Scientist: What is the target?

Colleague: Ribonuclease VapC from Thermodesulfobacteriota, or possibly one domain of it. The site spans helices, strands and loops, with hydrophobic patches bordered by charged residues.

Scientist: Here is the target sequence: MGYMLDTNTCINLIKHRPASIQKKLSSIAVGEVAVSSMVAAELWYGVANSRKKKENQEALEDFFHHVDVLHWPKEAARLYGEIRTELKRNGTPIGAMDLLIAVHGMFLNTILVTDNEKEFAQVPGLKIENWVNR

And the starting binder, a nanobody: QVQLVESGGGLVQAGGSLRLSCTASGYGYIIPEMAWYRQAPGKERELVAAIIANGFPIYADSVKGRFTISRDNTKNTVSLQMDSLKPEDTAVYYCNAIARPRGSFEISEFWGQGTQVTVSS

Modelled complex:
């Protein structure tokens, strides 16, 4: 089973290295952990917007050596449109960036790793794990 | 490396029903999405329906309410129940799969050989 990490989970791995996330990550086979290019974009925004740009860039680049950074697949675009329309119909919209990340994970049949369970639980059929406190 | 075998096509009168089936075989693959496409003579191949591994379906507008896609993840089988068939549904129907090897996120697309569906008035 593959895992995709949301932005906050990546930040926690890079900055705080919580034991529960490190333990879970070390138990997963190589090639089973990925991030979306959408997450990579948010992480690079964090670097560009920071005061310690060089330090943060080095930390991010080191992190990217340990996970697969995946192009958002054009084949998932129709699924994104359908899911977004369903969430709007149900009155439970989520942010567009969060939905892009969620649909990427769903399309590839992965588990999304996030600490924002309430927002992502609204996405129908999305498999979620929270590695914080685990 | 993934092989798709379709079945269930044939000749049917307008208003009738057919059920298409497709089984994906390929040791060591995860199959995120399976779909049915169709191509009528002189037309481009078009999506009919798709279904991802968690069961979320997508339909072309022209078949909504008449066709139902389903999948059995244990057997990697996708089915298309086609009800209220019309002559304009006449086409070769192709099974399609998006697959990735275990241990990799790199996707590949695979196609079946197609099965003829003919709807007579």
């Amino acid at each position: 089973m593959g895992y995709m990490l949301d932005t906050n989970t990546c930040i926690n791995l890079i900055k705080h290295r919580p034991a529960s996330i490190q333990k879970k990550l070390s138990s997963i086979a190589v090639g089973e952990v990925a991030v979306s290019s959408m997450v990579a974009a948010e992480l690079w925004y964090g670097v560009a917007n920071s005061r310690k740009k060089k330090e943060n860039q080095e930390a991010l680049e080191d992190f990217f050596h340990h996970v697969d950074v995946l192009h958002w697949p054009k084949e998932a675009a129709r699924l994104y449109g359908e899911i977004r329309t369903e969430l709007k119909r149900n009155g439970t919209p989520i942010g567009a960036m969060d939905l892009l990340i969620a649909v990427h994970g769903m399309f590839l049949n992965t588990i999304l790793v996030t600490d924002n369970e309430k927002e992502f639980a609204q996405v129908p059929g999305l498999k979620i794990e929270n590695w914080v406190n685990r | 490396q993934v092989q798709l075998v379709e079945s269930g096509g044939g000749l049917v009168q307008a208003g009738g029903s057919l059920r298409l089936s497709c089984t994906a075989s390929g040791y060591g693959y995860i199959i995120p999405e399976m779909a049915w496409y169709r191509q009528a003579p002189g037309k481009e191949r078009e999506l009919v329906a798709a279904i991802i591994a968690n069961g979320f379906p997508i339909y072309a507008d022209s078949v909504k309410g008449r066709f139902t896609i389903s999948r059995d993840n244990t057997k990697n089988t996708v089915s298309l129940q086609m009800d209220s068939l019309k002559p304009e549904d006449t086409a070769v129907y192709y099974c399609n799969a998006i697959a990735r090897p275990r241990g990799s996120f790199e996707i590949s697309e695979f196609w079946g050989q197609g099965t003829q569906v003919t709807v007579s008035s």

Colleague: Numbering is sequential along each chain, without an antibody scheme. Every structure and effect on binding here is computed, not measured.

Scientist: In the first trial, does Phe56 to Ser with Phe105 to Thr give stronger binding than the start?

Colleague: No, predicted binding is far weaker, so the start remains the running best. Phe56 in CDR2 covers target Leu79, Ile83 and Pro124, while Phe105 in CDR3 covers target Ala34, Leu70 and their neighbours. Small polar replacements probably cannot fill those spaces, and no reliable pose emerges.

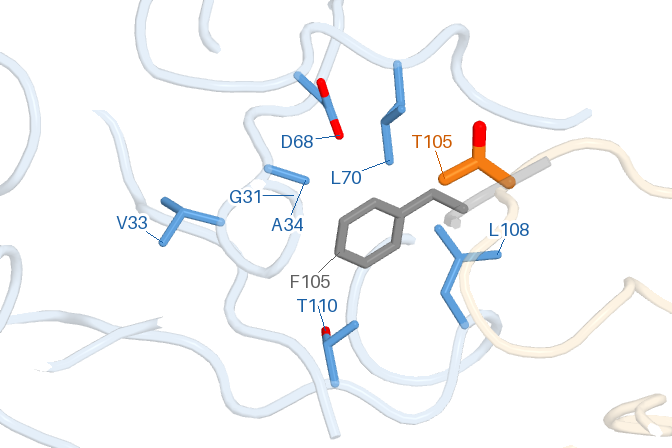
Phe105 to Thr near target Ala34 and Leu70, with the old side chain gray, the new one orange and target residues blue. Each close-up shows one of several predicted models, with close polar atoms joined by dashes; the discussion ignores those that don't recur across predictions.

Scientist: Does Arg100 to Tyr with Phe105 to Asn tighten or loosen the modelled complex?

Colleague: It tightens it and becomes the running best. Oddly, both CDR3 positions lose contact: Tyr100 gives up arginine's hydrogen bond to the backbone of target Leu108, and Asn105 only grazes target Leu70. A shifted pose may compensate, since binder Glu33 gains a salt bridge and Tyr37 a hydrogen bond, both to target Arg78.

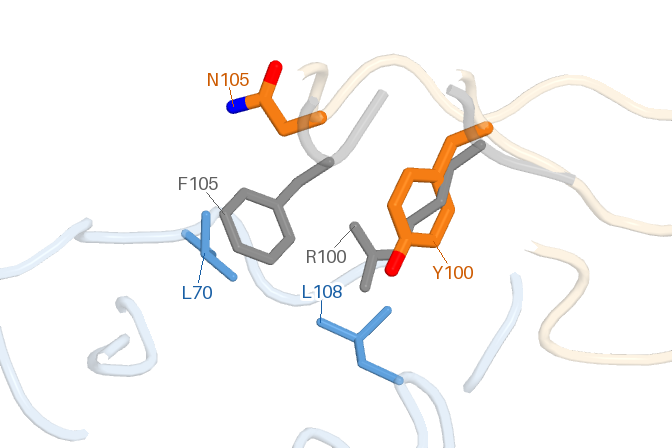
Phe105 to Asn and Arg100 to Tyr near target Leu70 and Leu108, with the old binder laid onto the new pose.

Scientist: Should Pro32 to Val with Asn105 to Tyr bind worse than the running best?

Colleague: No, it should bind better, and both mutations carry forward. In CDR1, Val32 keeps proline's contact with target Phe107 and adds Leu108. Tyr105 puts a ring against target Ala34 and Leu70. Either could help by burying hydrophobic surface.

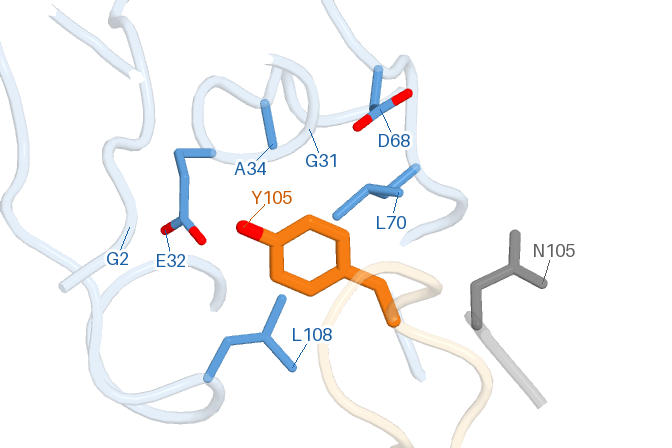
Asn105 to Tyr near target Ala34, Leu70 and Leu108.

Scientist: I'm tempted to drop binder Glu33 to Leu with Tyr105 to Phe. Would I miss a better binder?

Colleague: Yes, it is predicted to bind better and becomes the running best. Leu33 in CDR1 meets target Phe107 as glutamate does, but without bringing a charge against the ring. Phe105 retains target Ala34 and Leu70 and adds Glu32. Both plausibly suit these nonpolar patches, though their contributions can't be separated.

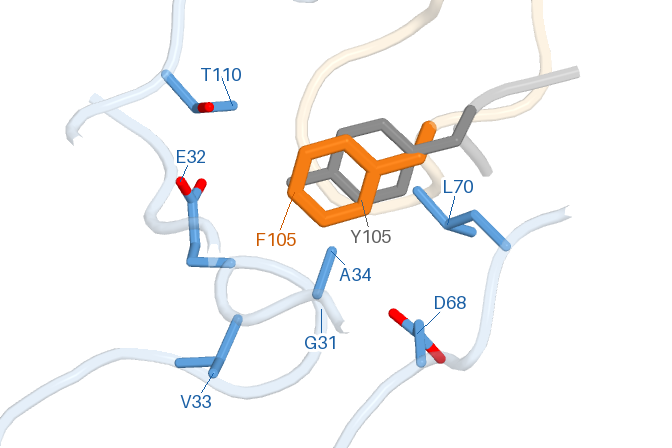
Tyr105 to Phe near target Glu32, Ala34 and Leu70.

Scientist: Suppose I introduce Tyr100 to Arg and Phe105 to Leu. What happens to binding?

Colleague: Predicted binding decreases, so neither is kept. Arg100 preserves the backbone hydrogen bond that tyrosine now makes to target Leu108, but loses its packing there. The smaller Leu105 no longer reaches target Ala34. Either loss could matter.

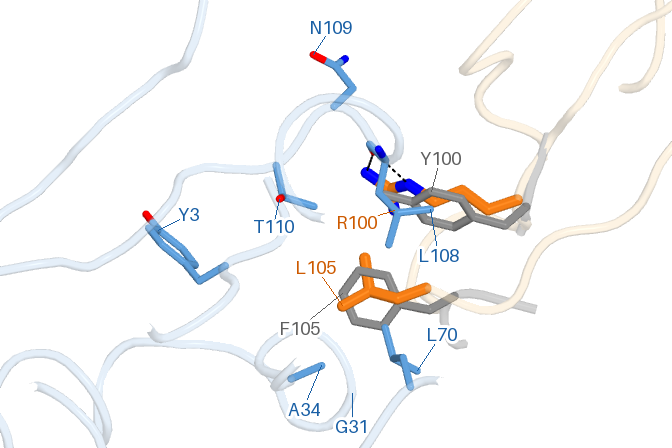
Phe105 to Leu and Tyr100 to Arg near target Ala34, Leu70 and Leu108.

Scientist: Is Ala53 to Val with Ser104 to Trp an upgrade or a downgrade?

Colleague: A predicted downgrade. Val53 in CDR2 touches target Asn109 just as alanine does. Ser104 in CDR3 brushes target Gly31, whereas tryptophan finds no stable partner. Binder Asn54 also stops packing against target Gly125, so the added bulk may disturb the loops.

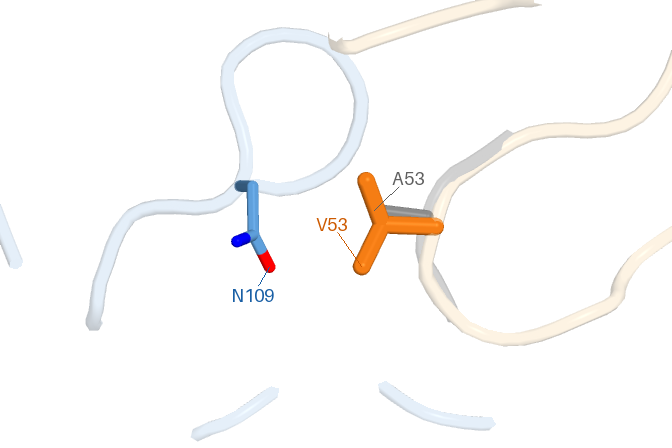
Ala53 to Val beside target Asn109.

Scientist: Does Ile52 to Val with Ile58 to Lys strengthen binding?

Colleague: No, it weakens greatly in the model, with no dependable pose. These CDR2 isoleucines flank target Leu79, with Ile52 also reaching target Met106, and Ile58 target Arg78 and Glu82. Valine may leave a gap, and lysine may bring unwelcome charge beside the leucine and arginine.

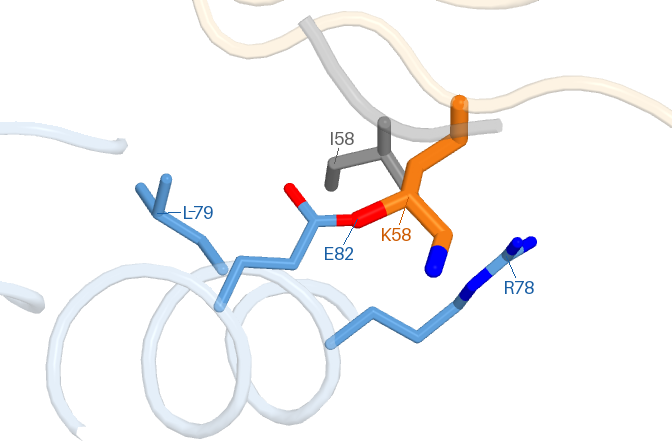
Ile58 to Lys near target Arg78, Leu79 and Glu82.

Scientist: Does Ile30 to Ser with Phe56 to Tyr tighten or loosen the complex?

Colleague: Neither; predicted binding is about the same, and the running best stands. Ser30 in CDR1 loses isoleucine's faint contact with target Leu108 and Asn109. Tyr56 keeps the ring on target Leu79, Ile83 and Pro124 and hydrogen-bonds to Glu86, without a clear net benefit.

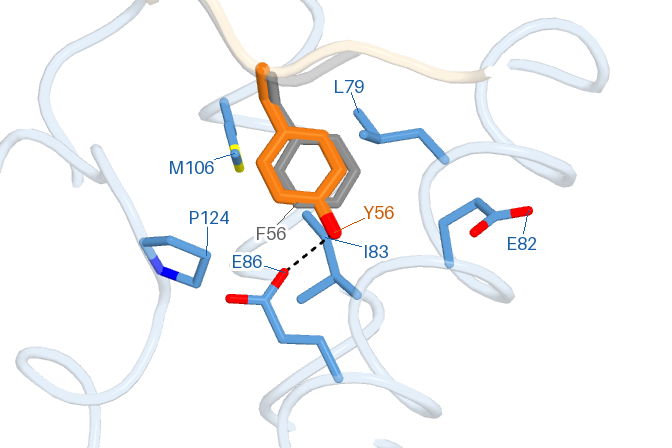
Phe56 to Tyr near target Leu79, Ile83, Glu86 and Pro124.

Scientist: Should Val32 to Phe with Ile58 to Tyr bind worse than the running best?

Colleague: Yes, far worse by prediction, and the pose becomes uncertain. Val32 sits against target Phe107 and Leu108, and Ile58 against target Arg78, Leu79 and Glu82. One or both spaces may be too tight for a ring.

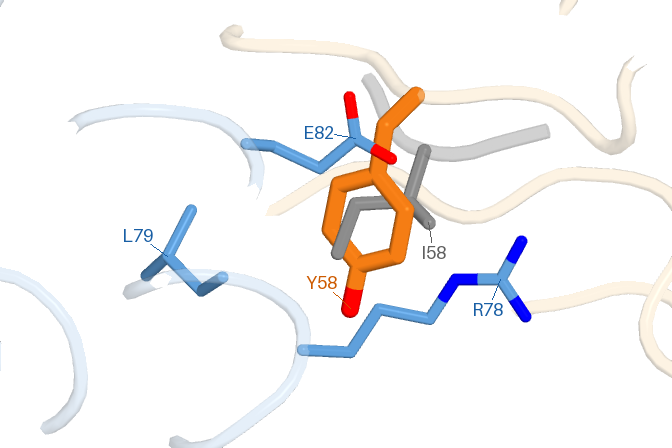
Ile58 to Tyr near target Arg78, Leu79 and Glu82.

Scientist: Would skipping Leu33 to Met with Tyr59 to Glu mean missing a better binder?

Colleague: No, it should bind about the same, so it isn't kept. Methionine, also hydrophobic, takes over leucine's contact with target Phe107. Tyr59 in CDR2 only skims target Arg78, and glutamate forms no lasting contact despite its complementary charge.

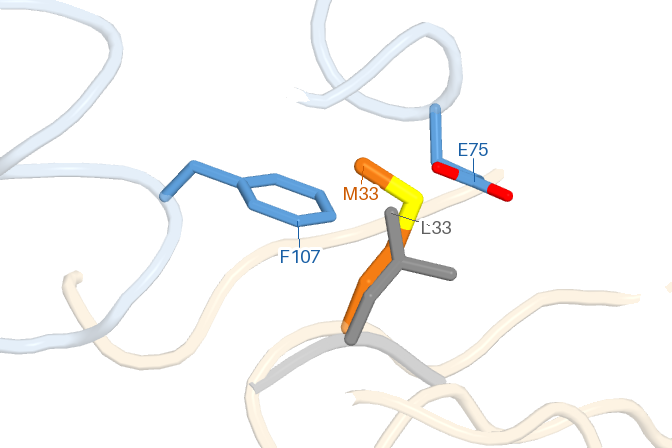
Leu33 to Met near target Glu75 and Phe107.

Scientist: What happens if I introduce Asn54 to Trp and Gly103 to Ala?

Colleague: Predicted binding drops sharply. Asn54 in CDR2 hydrogen-bonds to the backbone of target Pro124 and Gly125. Tryptophan lies against that loop without those bonds, and binder Phe56 loses target Pro124, suggesting crowding. Ala103 in CDR3 also loses glycine's light touch on target Gly31 and Glu32.

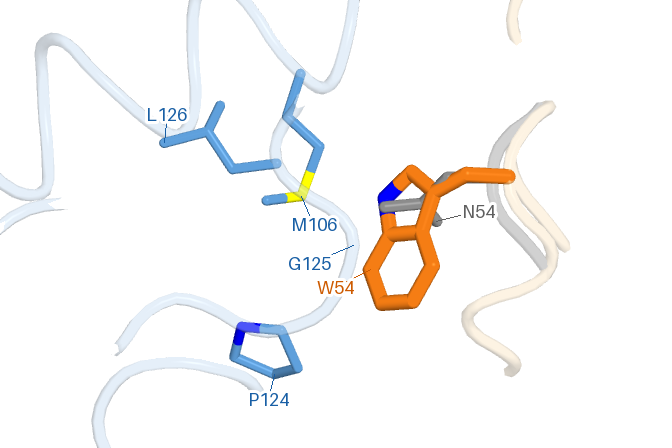
Asn54 to Trp near target Met106, Pro124 and Gly125.

Scientist: Is Phe56 to Tyr with Arg102 to Ser an upgrade or a downgrade?

Colleague: A sideways move in the model, and not adopted. Tyr56 again bonds to target Glu86 but gives up packing on Glu82, perhaps an even trade. Ser102 in CDR3 loses only arginine's marginal contacts with target Met1 and Glu32.

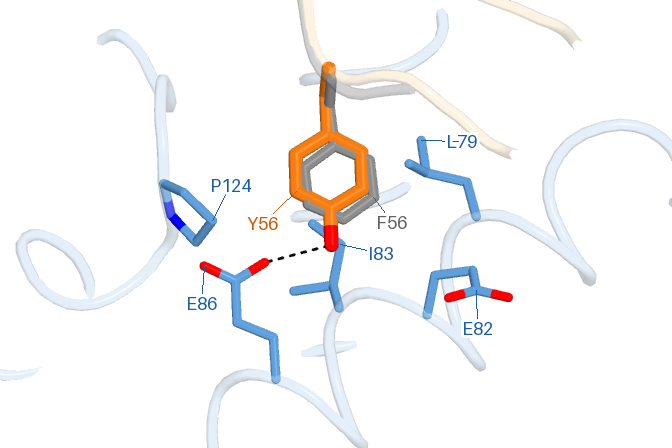
Phe56 to Tyr near target Leu79, Glu82 and Glu86.

Scientist: Does Ile52 to Leu with Gly103 to Ala bring stronger binding?

Colleague: No, predicted binding weakens. Leu52 still meets target Leu79 and Met106, but binder Leu33 loses target Phe107, and Asn54 loses its bond to target Pro124. Different branching may nudge those neighbours. However, Ala103 again has no steady contact, and it could contribute to both declines.

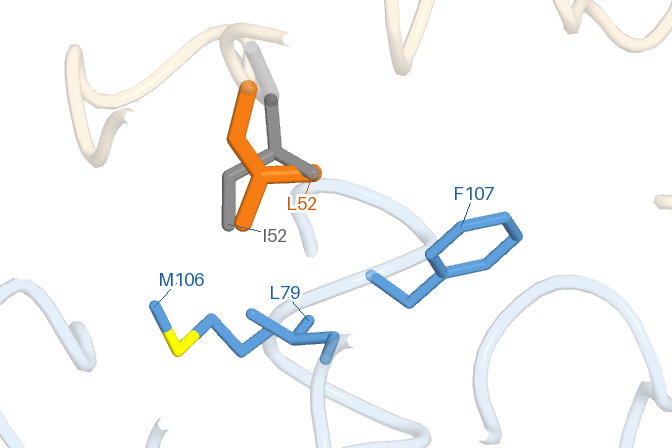
Ile52 to Leu near target Leu79, Met106 and Phe107.

Scientist: Does Val32 to Ile with binder Ile107 to Lys tighten or loosen the modelled complex?

Colleague: It loosens it greatly. Ile32 keeps valine's partners, target Phe107 and Leu108. Lys107 in CDR3 replaces glancing contacts with a salt bridge to target Glu75 and packing on target Phe107, while binder Leu33 loses that ring. Crowding is possible, but the contacts don't explain so large a fall.

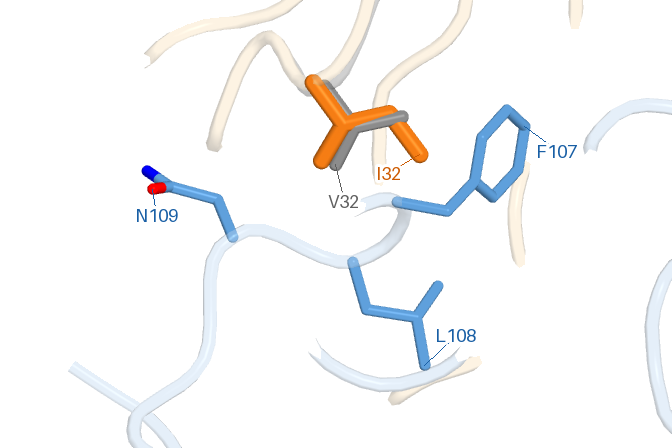
Val32 to Ile near target Phe107, Leu108 and Asn109.

Scientist: Should Phe56 to Tyr, Tyr100 to Arg and Ser104 to Gly together bind worse than the running best?

Colleague: No, they should bind better, making a new running best. Tyr56 adds its bond to target Glu86. Arg100 keeps tyrosine's packing and backbone bond at target Leu108 and adds a backbone bond to Asn109. Gly104, like serine, just brushes target Gly31, but its flexibility may help CDR3 settle, as binder Phe105 gains target Asp68. Tyr56 and Arg100 bring no gain in earlier pairings, so context seems to matter.

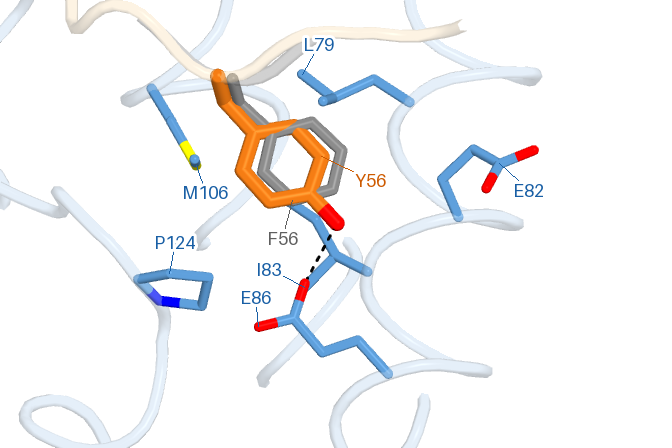
Phe56 to Tyr near target Leu79, Ile83, Glu86 and Pro124.

Scientist: If I leave out Ile30 to His with Ala53 to Tyr, do I miss a better binder?

Colleague: No, predicted binding is about the same, so neither carries forward. His30 turns a faint touch on target Asn109 into packing and a hydrogen bond, while Tyr53 contacts that residue as alanine does. The new bond may merely replace one to water.

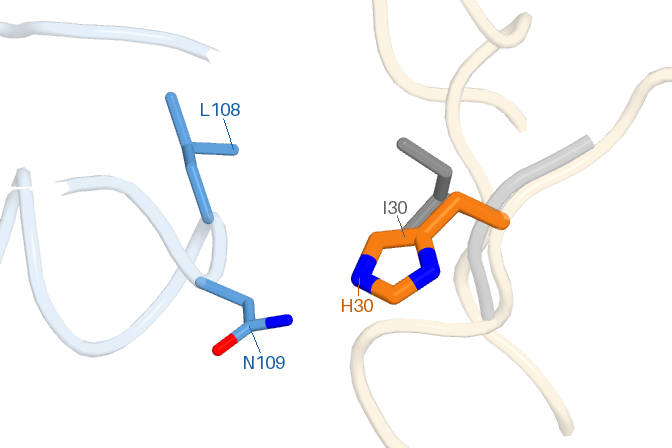
Ile30 to His near target Leu108 and Asn109.

Scientist: And if I introduce Leu33 to Trp and Asn54 to Leu?

Colleague: Predicted binding stays about level, and the running best holds. Trp33 maintains the contact with target Phe107. Leu54 exchanges asparagine's backbone bond to target Gly125 for packing on target Met106 and Lys127, which may compensate.

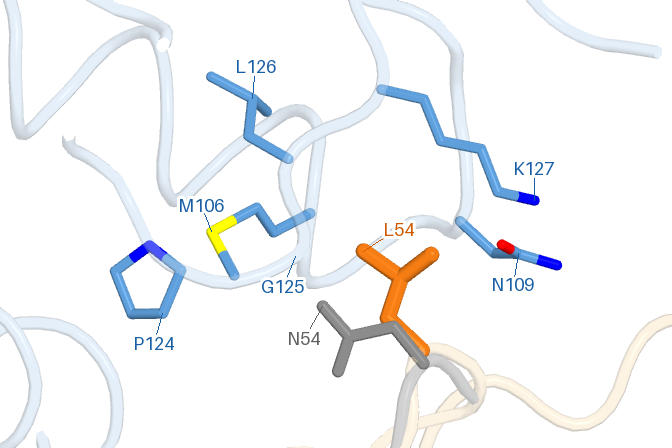
Asn54 to Leu near target Met106, Gly125 and Lys127.

Scientist: Which design is best overall?

Colleague: The one from the fifteenth trial, with a confident modelled interface and far better predicted binding than the start. Its net mutations are Pro32 to Val, Glu33 to Leu, Phe56 to Tyr and Ser104 to Gly.

Its sequence is: QVQLVESGGGLVQAGGSLRLSCTASGYGYIIVLMAWYRQAPGKERELVAAIIANGYPIYADSVKGRFTISRDNTKNTVSLQMDSLKPEDTAVYYCNAIARPRGGFEISEFWGQGTQVTVSS

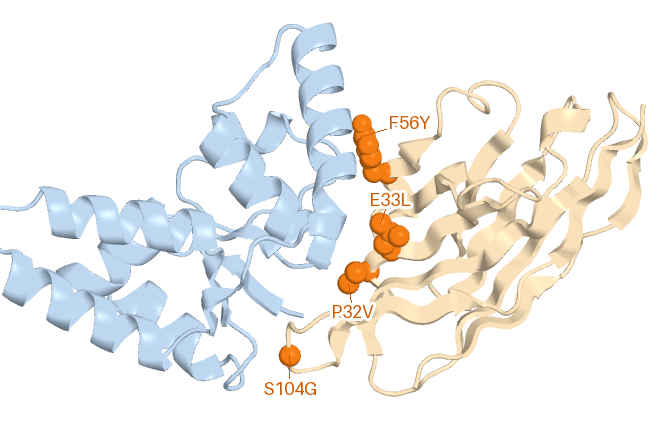
The final complex, target pale blue and binder pale orange, with side chains that differ from the start as orange spheres.

Scientist: So what does this target want from a binder?

Colleague: The predictions favor closely fitted hydrophobic contacts edged with hydrogen bonds. Target Phe107 and Leu108 suit valine at binder position 32 and a hydrophobic residue at 33, where leucine, methionine and tryptophan all appear acceptable. Around target Leu79, they favor isoleucines at binder 52 and 58 and a ring at 56, with tyrosine also reaching target Glu86.

In CDR3, the best model has Phe105 over target Ala34 and Leu70, Arg100 bonding to the backbone of target Leu108 and Asn109, and glycines at 103 and 104. Binder Asn54 bonds to the target's Gly125 loop, though leucine seems tolerated.

The predictions argue against shrinking both rings at binder 56 and 105, enlarging 32, changing 52 or 58, and placing tryptophan at 54 or 104, alanine at 103 or lysine at 107. Because mutations come in combinations, each individual preference is an inference, and an extra salt bridge or hydrogen bond does not ensure better predicted binding.